The target was a DUF1653 domain-containing protein: MKMVAPTHPRPGPYRHYKGGLYTVICVGRHSETEEWLVTYRSEAKGDYWVRPLEMWMEQVEGVPRFTPIDVP

The starting antibody Fv, with VH and VL each numbered sequentially: VH: QVQLVQSGAEVKKPGASVKVSCKASGYTFTGGSIHWVRQAPGQGLEWIGYIRLYSGKTYYNQKFKNRVTMTRDTSTSTAYMELSRLRSEDTAVYYCARIGYTKENPLLALLIWGQGTTLTVSS VL: DIQMTQSPSSLSASVGDRVTITCKASQSVTYDGVDFLNWYQQKPGKAPKLLIYAASTLQSGVPSRFSGSGSGTDFTLTISPVQAEDFATYYCQQFLGSRLTFGAGTKLELK

Co-folded model of the target and the binder:
């Protein structure tokens, strides 16, 4: 069985600590450095961004920079 | 194969500074981060901070914020940690380490460690 | 910062025993359904070696007698059966928020 740990962050909606809404599309590897990168879309602007996983996971004054939005 | 090779042991007097190097090989040094961790004799592991290799941005444990400087030189694939105004309690082994990466999943853990650099601070 | 409390600080065991080491975080280390909790083994004079990441995922090359469990704030490392080469100090470590804290360590002594 090929084991793949759950992708984190999971695809779906997130709230930035300043209030903006974003959608994680996927998490992929940089082809040369091998670092994992988060690809996400700004809901306000519709543009796409890429951020290293370590940076995605950061906290600002104890609050996650990106918090998953629970969906029922 | 990914390796981190650190500079040799240091003996310093209180009030001096030390700069430890951490030379990387076996991967492209322009991405990811290098973390620094120390261990005083008979004590546990203490995180000092990390540096993002692409940007050079640094993140320090508040305990060390006023005395530590982390830098890197991408042309020589070397990270540096400088600790100033040394005290006897800075006597420790200093490690550099990086996050491991797998083809199958994200990994947020320190997988690759340098061999350690012993610092002795004494009068 | 998230404080990590390990217990016990030391324990003695015989080869063949089952041992458990616990780690408690001062707040949840769960983000997006994943626990950012790692376990390391360290032998004297050597750098730490990663055993387990994401609470329960065994690092490549680590024997299956090591296992991790728990979630949120309460985590356990289990070694069963203990072998002579397992005499070492074990550290839990949280990685939530890309800031790291280690537990104080648990020294496993061979009886």
């Amino acid at each position: 069985m090929k084991m793949v740990a759950p992708t984190h962050p999971r695809p779906g909606p997130y709230r930035h600590y300043k209030g903006g809404l974003y959608t994680v599309i996927c998490v992929g590897r940089h082809s040369e450095t091998e670092e994992w990168l988060v690809t996400y879309r700004s809901e306000a602007k519709g543009d796409y961004w890429v951020r290293p996983l370590e940076m995605w996971m950061e906290q600002v004054e104890g609050v996650p920079r990106f918090t998953p939005i629970d969906v029922p | 194969q990914v390796q981190l090779v650190q500079s040799g042991a240091e003996v310093k007097k209180p009030g001096a500074s030390v700069k430890v190097s951490c030379k990387a090989s076996g991967y492209t040094f322009t991405g990811g981060s290098i973390h620094w961790v120390r261990q005083a004799p008979g004590q546990g592991l203490e995180w000092i901070g990390y540096i993002r290799l692409y940007s050079g941005k640094t993140y320090y444990n508040q305990k060390f914020k006023n005395r530590v400087t982390m830098t890197r030189d991408t042309s020589t694939s070397t990270a540096y940690m400088e600790l100033s105004r040394l005290r006897s309690e800075d006597t420790a082994v200093y490690y550099c380490a990086r996050i491991g990466y797998t083809k199958e999943n994200p990994l947020l853990a320190l997988l690759i460690w340098g061999q350690g650099t012993t610092l002795t601070v004494s009068s | 910062d998230i404080q990590m409390t390990q217990s016990p600080s030391s324990l003695s065991a015989s080869v063949g025993d089952r041992v458990t080491i616990t780690c408690k975080a001062s707040q949840s280390v769960t983000y997006d359904g994943v626990d950012f909790l790692n376990w390391y083994q360290q032998k004297p004079g050597k750098a730490p070696k990663l055993l387990i990441y994401a609470a329960s995922t065994l690092q490549s090359g680590v024997p299956s007698r090591f296992s991790g469990s728990g979630s949120g704030t309460d985590f356990t490392l289990t070694i069963s059966p203990v072998q002579a080469e397992d005499f070492a100090t074990y550290y839990c470590q949280q990685f939530l928020g890309s800031r790291l804290t280690f537990g104080a360590g648990t020294k496993l002594e061979l009886k």

All structures here were predicted, and every binding outcome was computed from their interfaces rather than measured.

## Trial 1: VH Glu104 and VL Gly97

VH glutamate 104 went to aspartate in CDR-H3, and VL glycine 97 to lysine in CDR-L3. The glutamate had grazed target Met3, Val4 and Trp36, and the glycine target Met57, Glu58 and Gln59. Predicted binding was greatly reduced, so the starting Fv remained the working design. No reliable binding pose emerged, and the effects of the two mutations could not be separated.

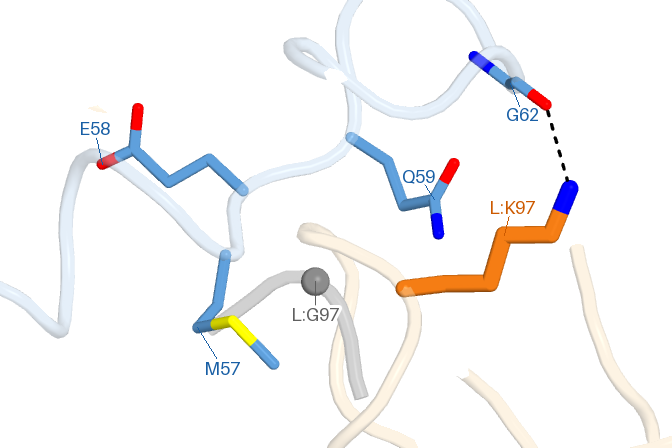
VL glycine 97 to lysine, with the old residue gray, the new one orange, and target Met57, Glu58 and Gln59 blue. The close-ups each come from a single predicted structure, whose polar contacts are dashed; the text follows the consensus of the predictions, so the two can differ.

## Trial 2: VH Arg52

In CDR-H2, VH arginine 52 was mutated to lysine. The arginine had formed salt bridges with target Glu35 and Glu54 and rested against Pro52 and Met55. The variant came out far behind in the prediction and could not be placed with confidence. Lysine kept the charge, but its single amine probably could not span two carboxylates as the broad guanidinium group had.

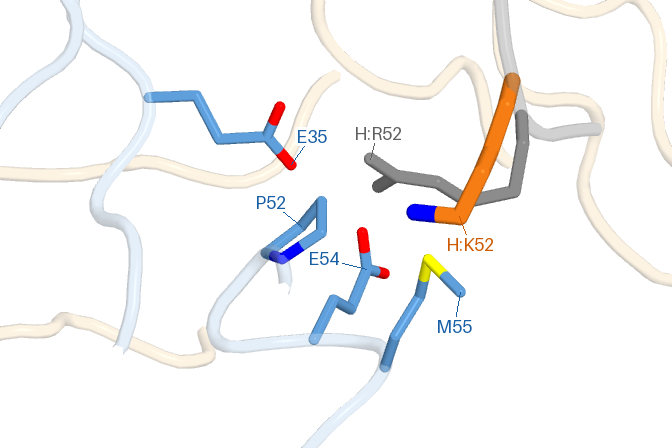
VH arginine 52 to lysine, laid onto the earlier pose, with target Glu35, Pro52, Glu54 and Met55.

## Trial 3: VL Phe95

VL phenylalanine 95, a CDR-L3 residue that only brushed target Glu54, was changed to asparagine. Predicted binding was improved, and this became the working design. Asn95 made no lasting contact with the target. Elsewhere, the VH Tyr101 backbone gained a hydrogen bond to target Arg29 and VH Leu108 met target Glu54, while VH Pro106 and VL Val34 left target His8. The benefit may have been indirect, through a resettling of neighboring loops.

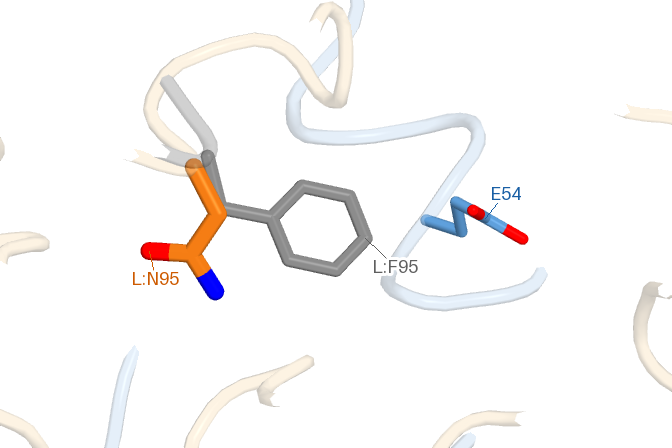
VL phenylalanine 95 to asparagine, with target Glu54.

## Trial 4: VL Asp32

VL aspartate 32 in CDR-L1 was mutated to tyrosine. It had held target Arg10 through a salt bridge and a hydrogen bond to that residue's backbone, bonded to target Tyr14 and touched Pro68. The mutation was computed to be strongly unfavorable. Tyrosine kept only the Pro68 contact, and neighboring VL Tyr31 lost its hydrogen bond to target Trp56. A bulky neutral ring apparently could not replace a compact carboxylate in this polar network.

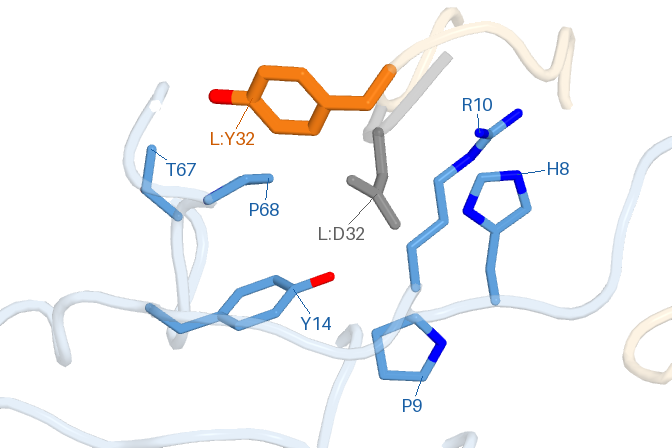
VL aspartate 32 to tyrosine, with target Arg10, Tyr14 and Pro68.

## Trial 5: VH Arg52

VH arginine 52 to lysine was tried again, now with VL Asn95 present. The arginine had still paired with target Glu35 and Glu54. Predicted binding was sharply reduced, again without a dependable pose. The repeat strengthened the inference that positive charge alone was not enough here.

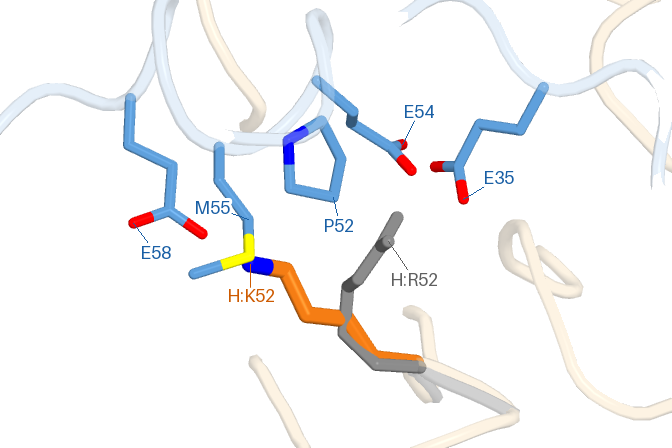
VH arginine 52 to lysine, superimposed on the earlier pose, with target Glu35, Glu54 and Glu58.

## Trial 6: VL Tyr31

VL tyrosine 31 in CDR-L1 was changed to phenylalanine. The tyrosine had hydrogen-bonded to target Trp56 and the Phe66 backbone while lying against Met57, Phe66 and Pro68. The variant was inferior by the score. Phenylalanine made neither bond and lay against target Pro64 and Pro68, and VL Asp32 lost its bond to the target Arg10 backbone. The hydroxyl had probably fixed the ring in place.

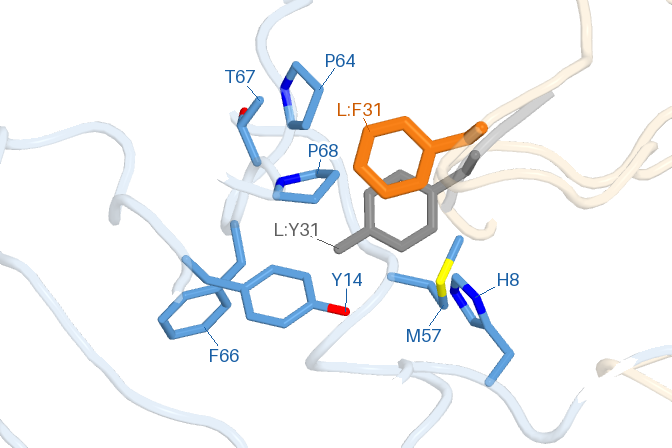
VL tyrosine 31 to phenylalanine, with target Met57, Pro64, Phe66 and Pro68.

## Trial 7: VL Gly97

VL glycine 97, in faint contact with target Met57, Glu58 and Gln59, was mutated to aspartate. Predicted binding was much reduced. Aspartate pressed against target Gln59, but VL Ser98 lost its hydrogen bond to the target Glu54 backbone, and VL Tyr31 its bond to target Trp56. The added side chain may have distorted CDR-L3, with the acidic surroundings a possible further cost.

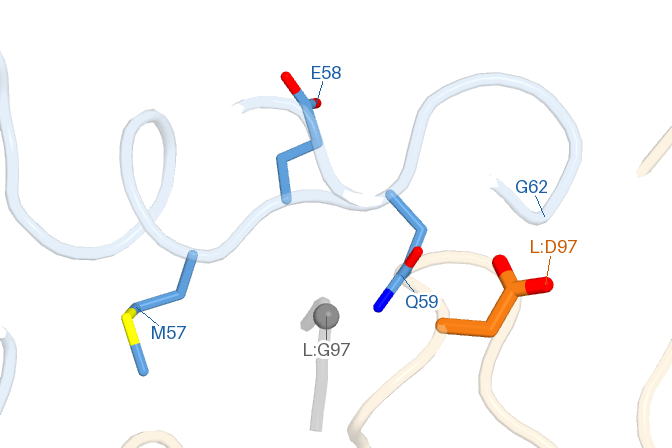
VL glycine 97 to aspartate, with target Met57, Glu58 and Gln59.

## Trial 8: VL Tyr31

VL tyrosine 31, the hydrogen-bond partner of target Trp56 and Phe66, was changed to proline. This design came out behind in the prediction. Proline touched only target His8, VL Asp32 lost its bonds to target Tyr14 and the Arg10 backbone, and VH Lys57 approached the like-charged target Arg65. As with phenylalanine, removing the tyrosine seemed to unsettle its neighbor too.

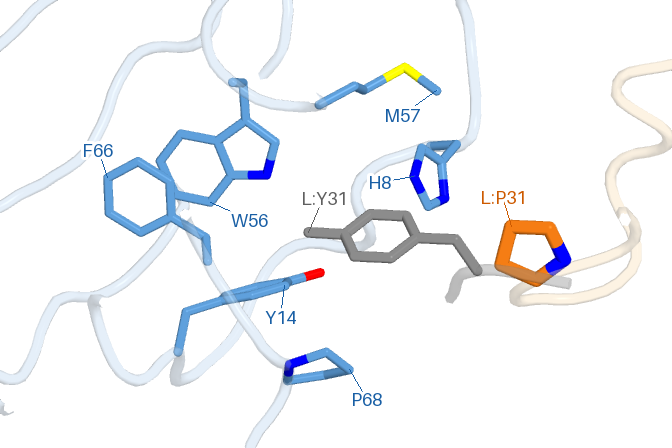
VL tyrosine 31 to proline, with target His8, Trp56 and Phe66.

## Trial 9: VH Tyr101

VH tyrosine 101 in CDR-H3 was mutated to asparagine. It had lain against target Glu34 and Glu35, with its backbone bonded to target Arg29. Predicted binding was essentially unchanged, and the working design kept tyrosine. Asparagine preserved the Arg29 bond and Glu34 contact, although VH Tyr50 and VL Ser98 lost hydrogen bonds to the target. The ring appeared dispensable, perhaps because the backbone bond did not require it.

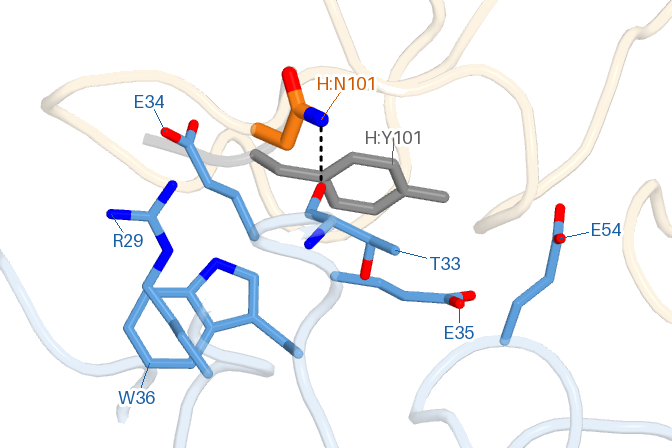
VH tyrosine 101 to asparagine, with target Arg29, Glu34 and Glu35.

## Trial 10: VH Ser33

VH serine 33 in CDR-H1, which hydrogen-bonded to target Glu54, was changed to histidine. The result was far inferior by the score. No trustworthy pose was available to explain it, but an imidazole may have been too large where VH His35 and Arg52 also converged on that glutamate.

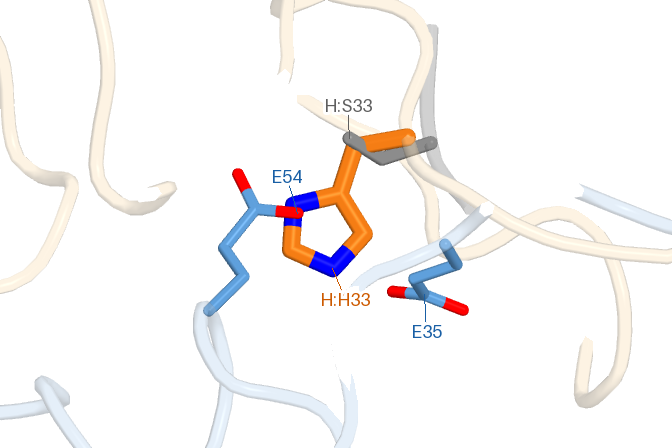
VH serine 33 to histidine, laid onto the earlier pose, with target Glu35 and Glu54.

## Trial 11: VH Asn105 and VL Asp32

VH asparagine 105 in CDR-H3 went to isoleucine, and VL aspartate 32 to glutamate. The asparagine had touched target Trp36, while the aspartate had engaged target Arg10, Tyr14 and Pro68. The pair was computed to be unfavorable. Isoleucine kept Trp36 and reached target Ala5. Glutamate kept the hydrogen bonds but not the Arg10 salt bridge, and VH Tyr59 lost its bond to target Glu58. The longer acid may have misplaced its charge, though neither mutation was tested alone.

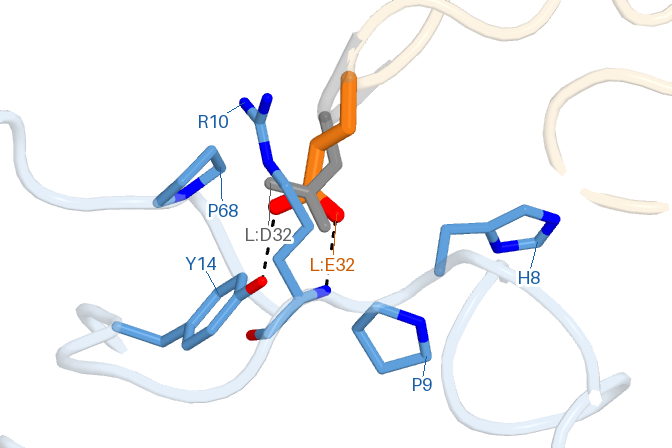
VL aspartate 32 to glutamate, with target Arg10, Tyr14 and Pro68.

## Trial 12: VH Ser33 and Tyr101

This trial combined VH serine 33 to lysine with VH tyrosine 101 to serine. The original residues had contacted target Glu54 and target Arg29, Glu34 and Glu35, respectively. Predicted binding was greatly reduced, and the complex could not be modelled reliably. Trials 9 and 10 made crowding at VH position 33 the likelier cause, without proving it.

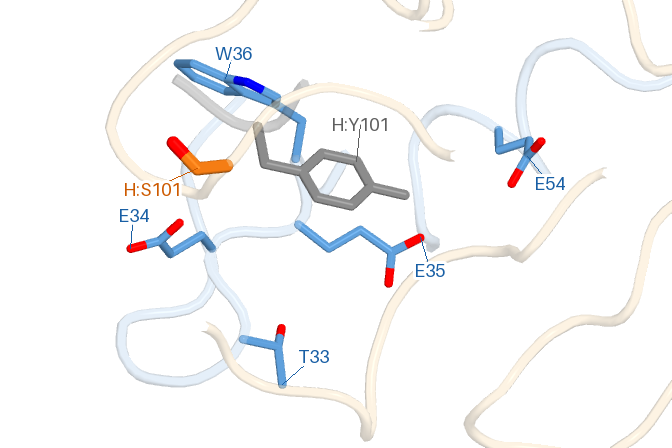
VH tyrosine 101 to serine, overlaid on the earlier pose, with target Glu34, Glu35 and Trp36.

## Trial 13: VH Tyr59 and Tyr101

VH tyrosine 59 in CDR-H2 went to histidine, and VH tyrosine 101 to phenylalanine. The first had touched and hydrogen-bonded to target Glu58, and the second had met target Arg29, Glu34 and Glu35. The variant came out ahead in the prediction, and both mutations joined VL Asn95 in the working design. Each new residue retained its predecessor's contacts, and VL Ser98 gained contact with target Glu58. Such similar contacts did not clearly explain the gain, and neither mutation could be credited alone.

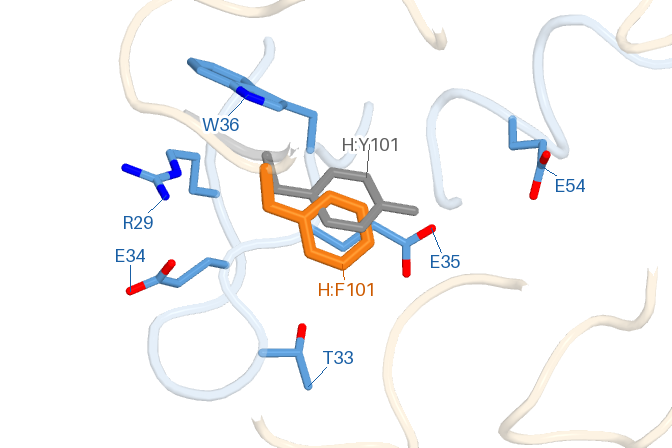
VH tyrosine 101 to phenylalanine, with target Arg29, Glu34 and Glu35.

## Trial 14: VL Gly97

VL glycine 97, still just skimming target Met57, Glu58 and Gln59, was mutated to alanine. The mutation was computed to be highly unfavorable. Alanine only grazed Gln59, while the backbones of VH Thr102 and VL Asp32 lost hydrogen bonds to target Trp36 and Arg10, respectively. That even a methyl group was costly suggested the loop needed glycine's small size or backbone freedom, which also fitted the aspartate and lysine variants.

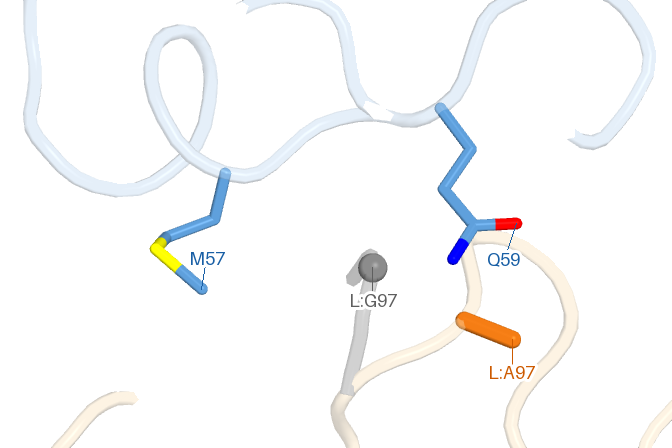
VL glycine 97 to alanine, with target Met57 and Gln59.

## Trial 15: VH Ser33 and Asn105

VH serine 33, bonded to target Glu54, went to threonine, and VH asparagine 105, resting on target Trp36, went to aspartate. The design came out far behind in the prediction. Threonine kept the bond and pressed against Glu54, but aspartate had no stable target contact. VH Tyr50 parted from target Glu54, and VH His59 from target Glu58. Crowding by the new methyl group, added negative charge near an acidic surface, or both could have been responsible.

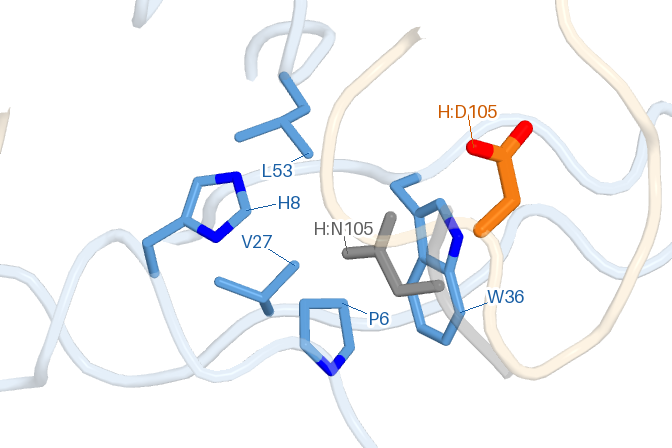
VH asparagine 105 to aspartate, with target Pro6, Trp36 and Leu53.

## Trial 16: VL Ser98

VL serine 98 in CDR-L3 was changed to arginine. Serine had hydrogen-bonded to the target Glu54 backbone and touched Glu58. Predicted binding was steeply reduced. Arginine formed a salt bridge with target Glu54 and lay along Met57 and Glu58, but the serine's bond disappeared, and VH His35 and Tyr50 lost their contacts with Glu54. The new salt bridge probably displaced partners that had served this glutamate better.

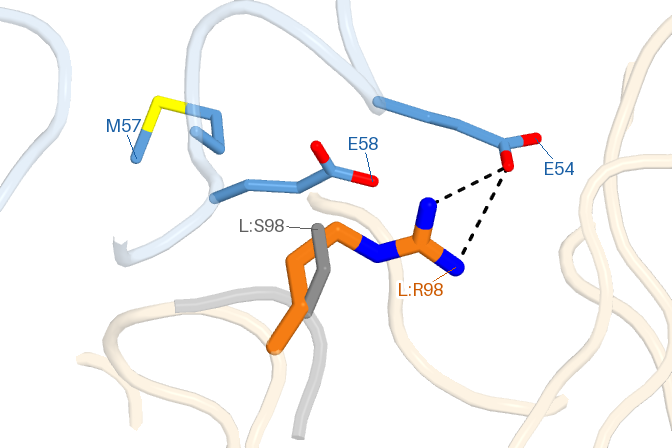
VL serine 98 to arginine, with target Glu54, Met57 and Glu58.

## Trial 17: VH Leu108

VH leucine 108 in CDR-H3, nestled against target Leu53, Glu54 and Met57, was mutated to serine. By the score, the variant was inferior. Serine scarcely reached Glu54 and left the other two residues. A small polar side chain presumably could not cover this hydrophobic patch.

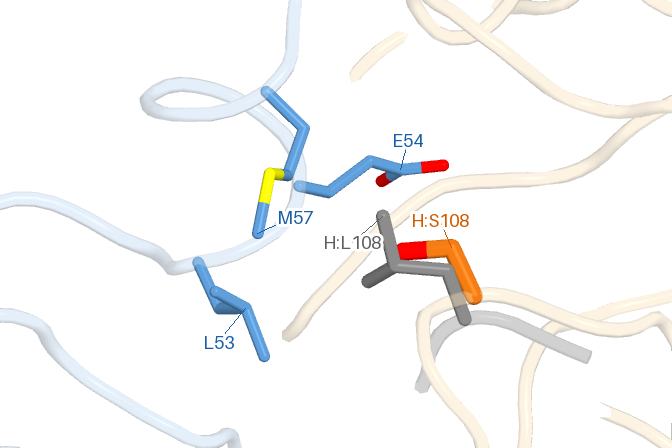
VH leucine 108 to serine, with target Leu53, Glu54 and Met57.

## The final design and what the target favored

The best design came from trial 13 and carried VL phenylalanine 95 to asparagine, VH tyrosine 59 to histidine and VH tyrosine 101 to phenylalanine. Its predicted binding was greatly improved over the start, and its interface was modelled with confidence.

Its sequence: VH: QVQLVQSGAEVKKPGASVKVSCKASGYTFTGGSIHWVRQAPGQGLEWIGYIRLYSGKTHYNQKFKNRVTMTRDTSTSTAYMELSRLRSEDTAVYYCARIGFTKENPLLALLIWGQGTTLTVSS VL: DIQMTQSPSSLSASVGDRVTITCKASQSVTYDGVDFLNWYQQKPGKAPKLLIYAASTLQSGVPSRFSGSGSGTDFTLTISPVQAEDFATYYCQQNLGSRLTFGAGTKLELK

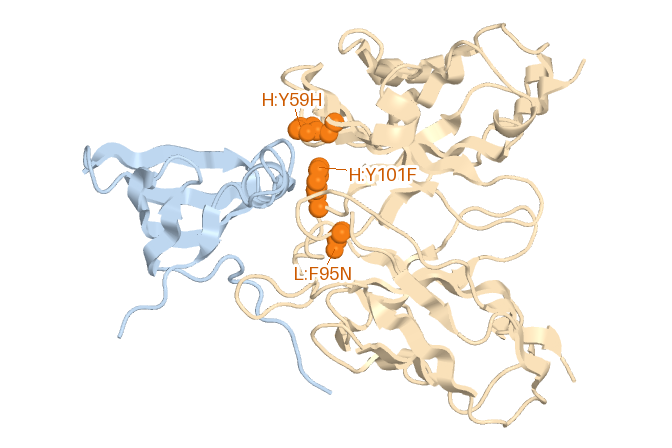
The whole final complex, with the target pale blue, the binder pale orange and the side chains that differ from the start as orange spheres.

The predictions favored a closely fitted polar network around target Glu35 and Glu54. VH Arg52 spanned both, while VH Ser33, VH His35 and VL Ser98 hydrogen-bonded to Glu54. In CDR-L1, they favored VL Tyr31, with its hydroxyl for target Trp56 and Phe66, and the short acid VL Asp32 for target Arg10 and Tyr14. Target Leu53 and Met57 were better served by hydrophobic leucine than by serine at VH 108.

There was room for change at VL 95, where asparagine was preferred, and at VH 101, which accepted asparagine or, alongside VH His59, phenylalanine. The changes to avoid, by these predictions, were lysine at VH 52, bulk at VH 33 or VL 98, loss of the CDR-L1 polar contacts, and a side chain at VL 97, even though that glycine hardly met the target.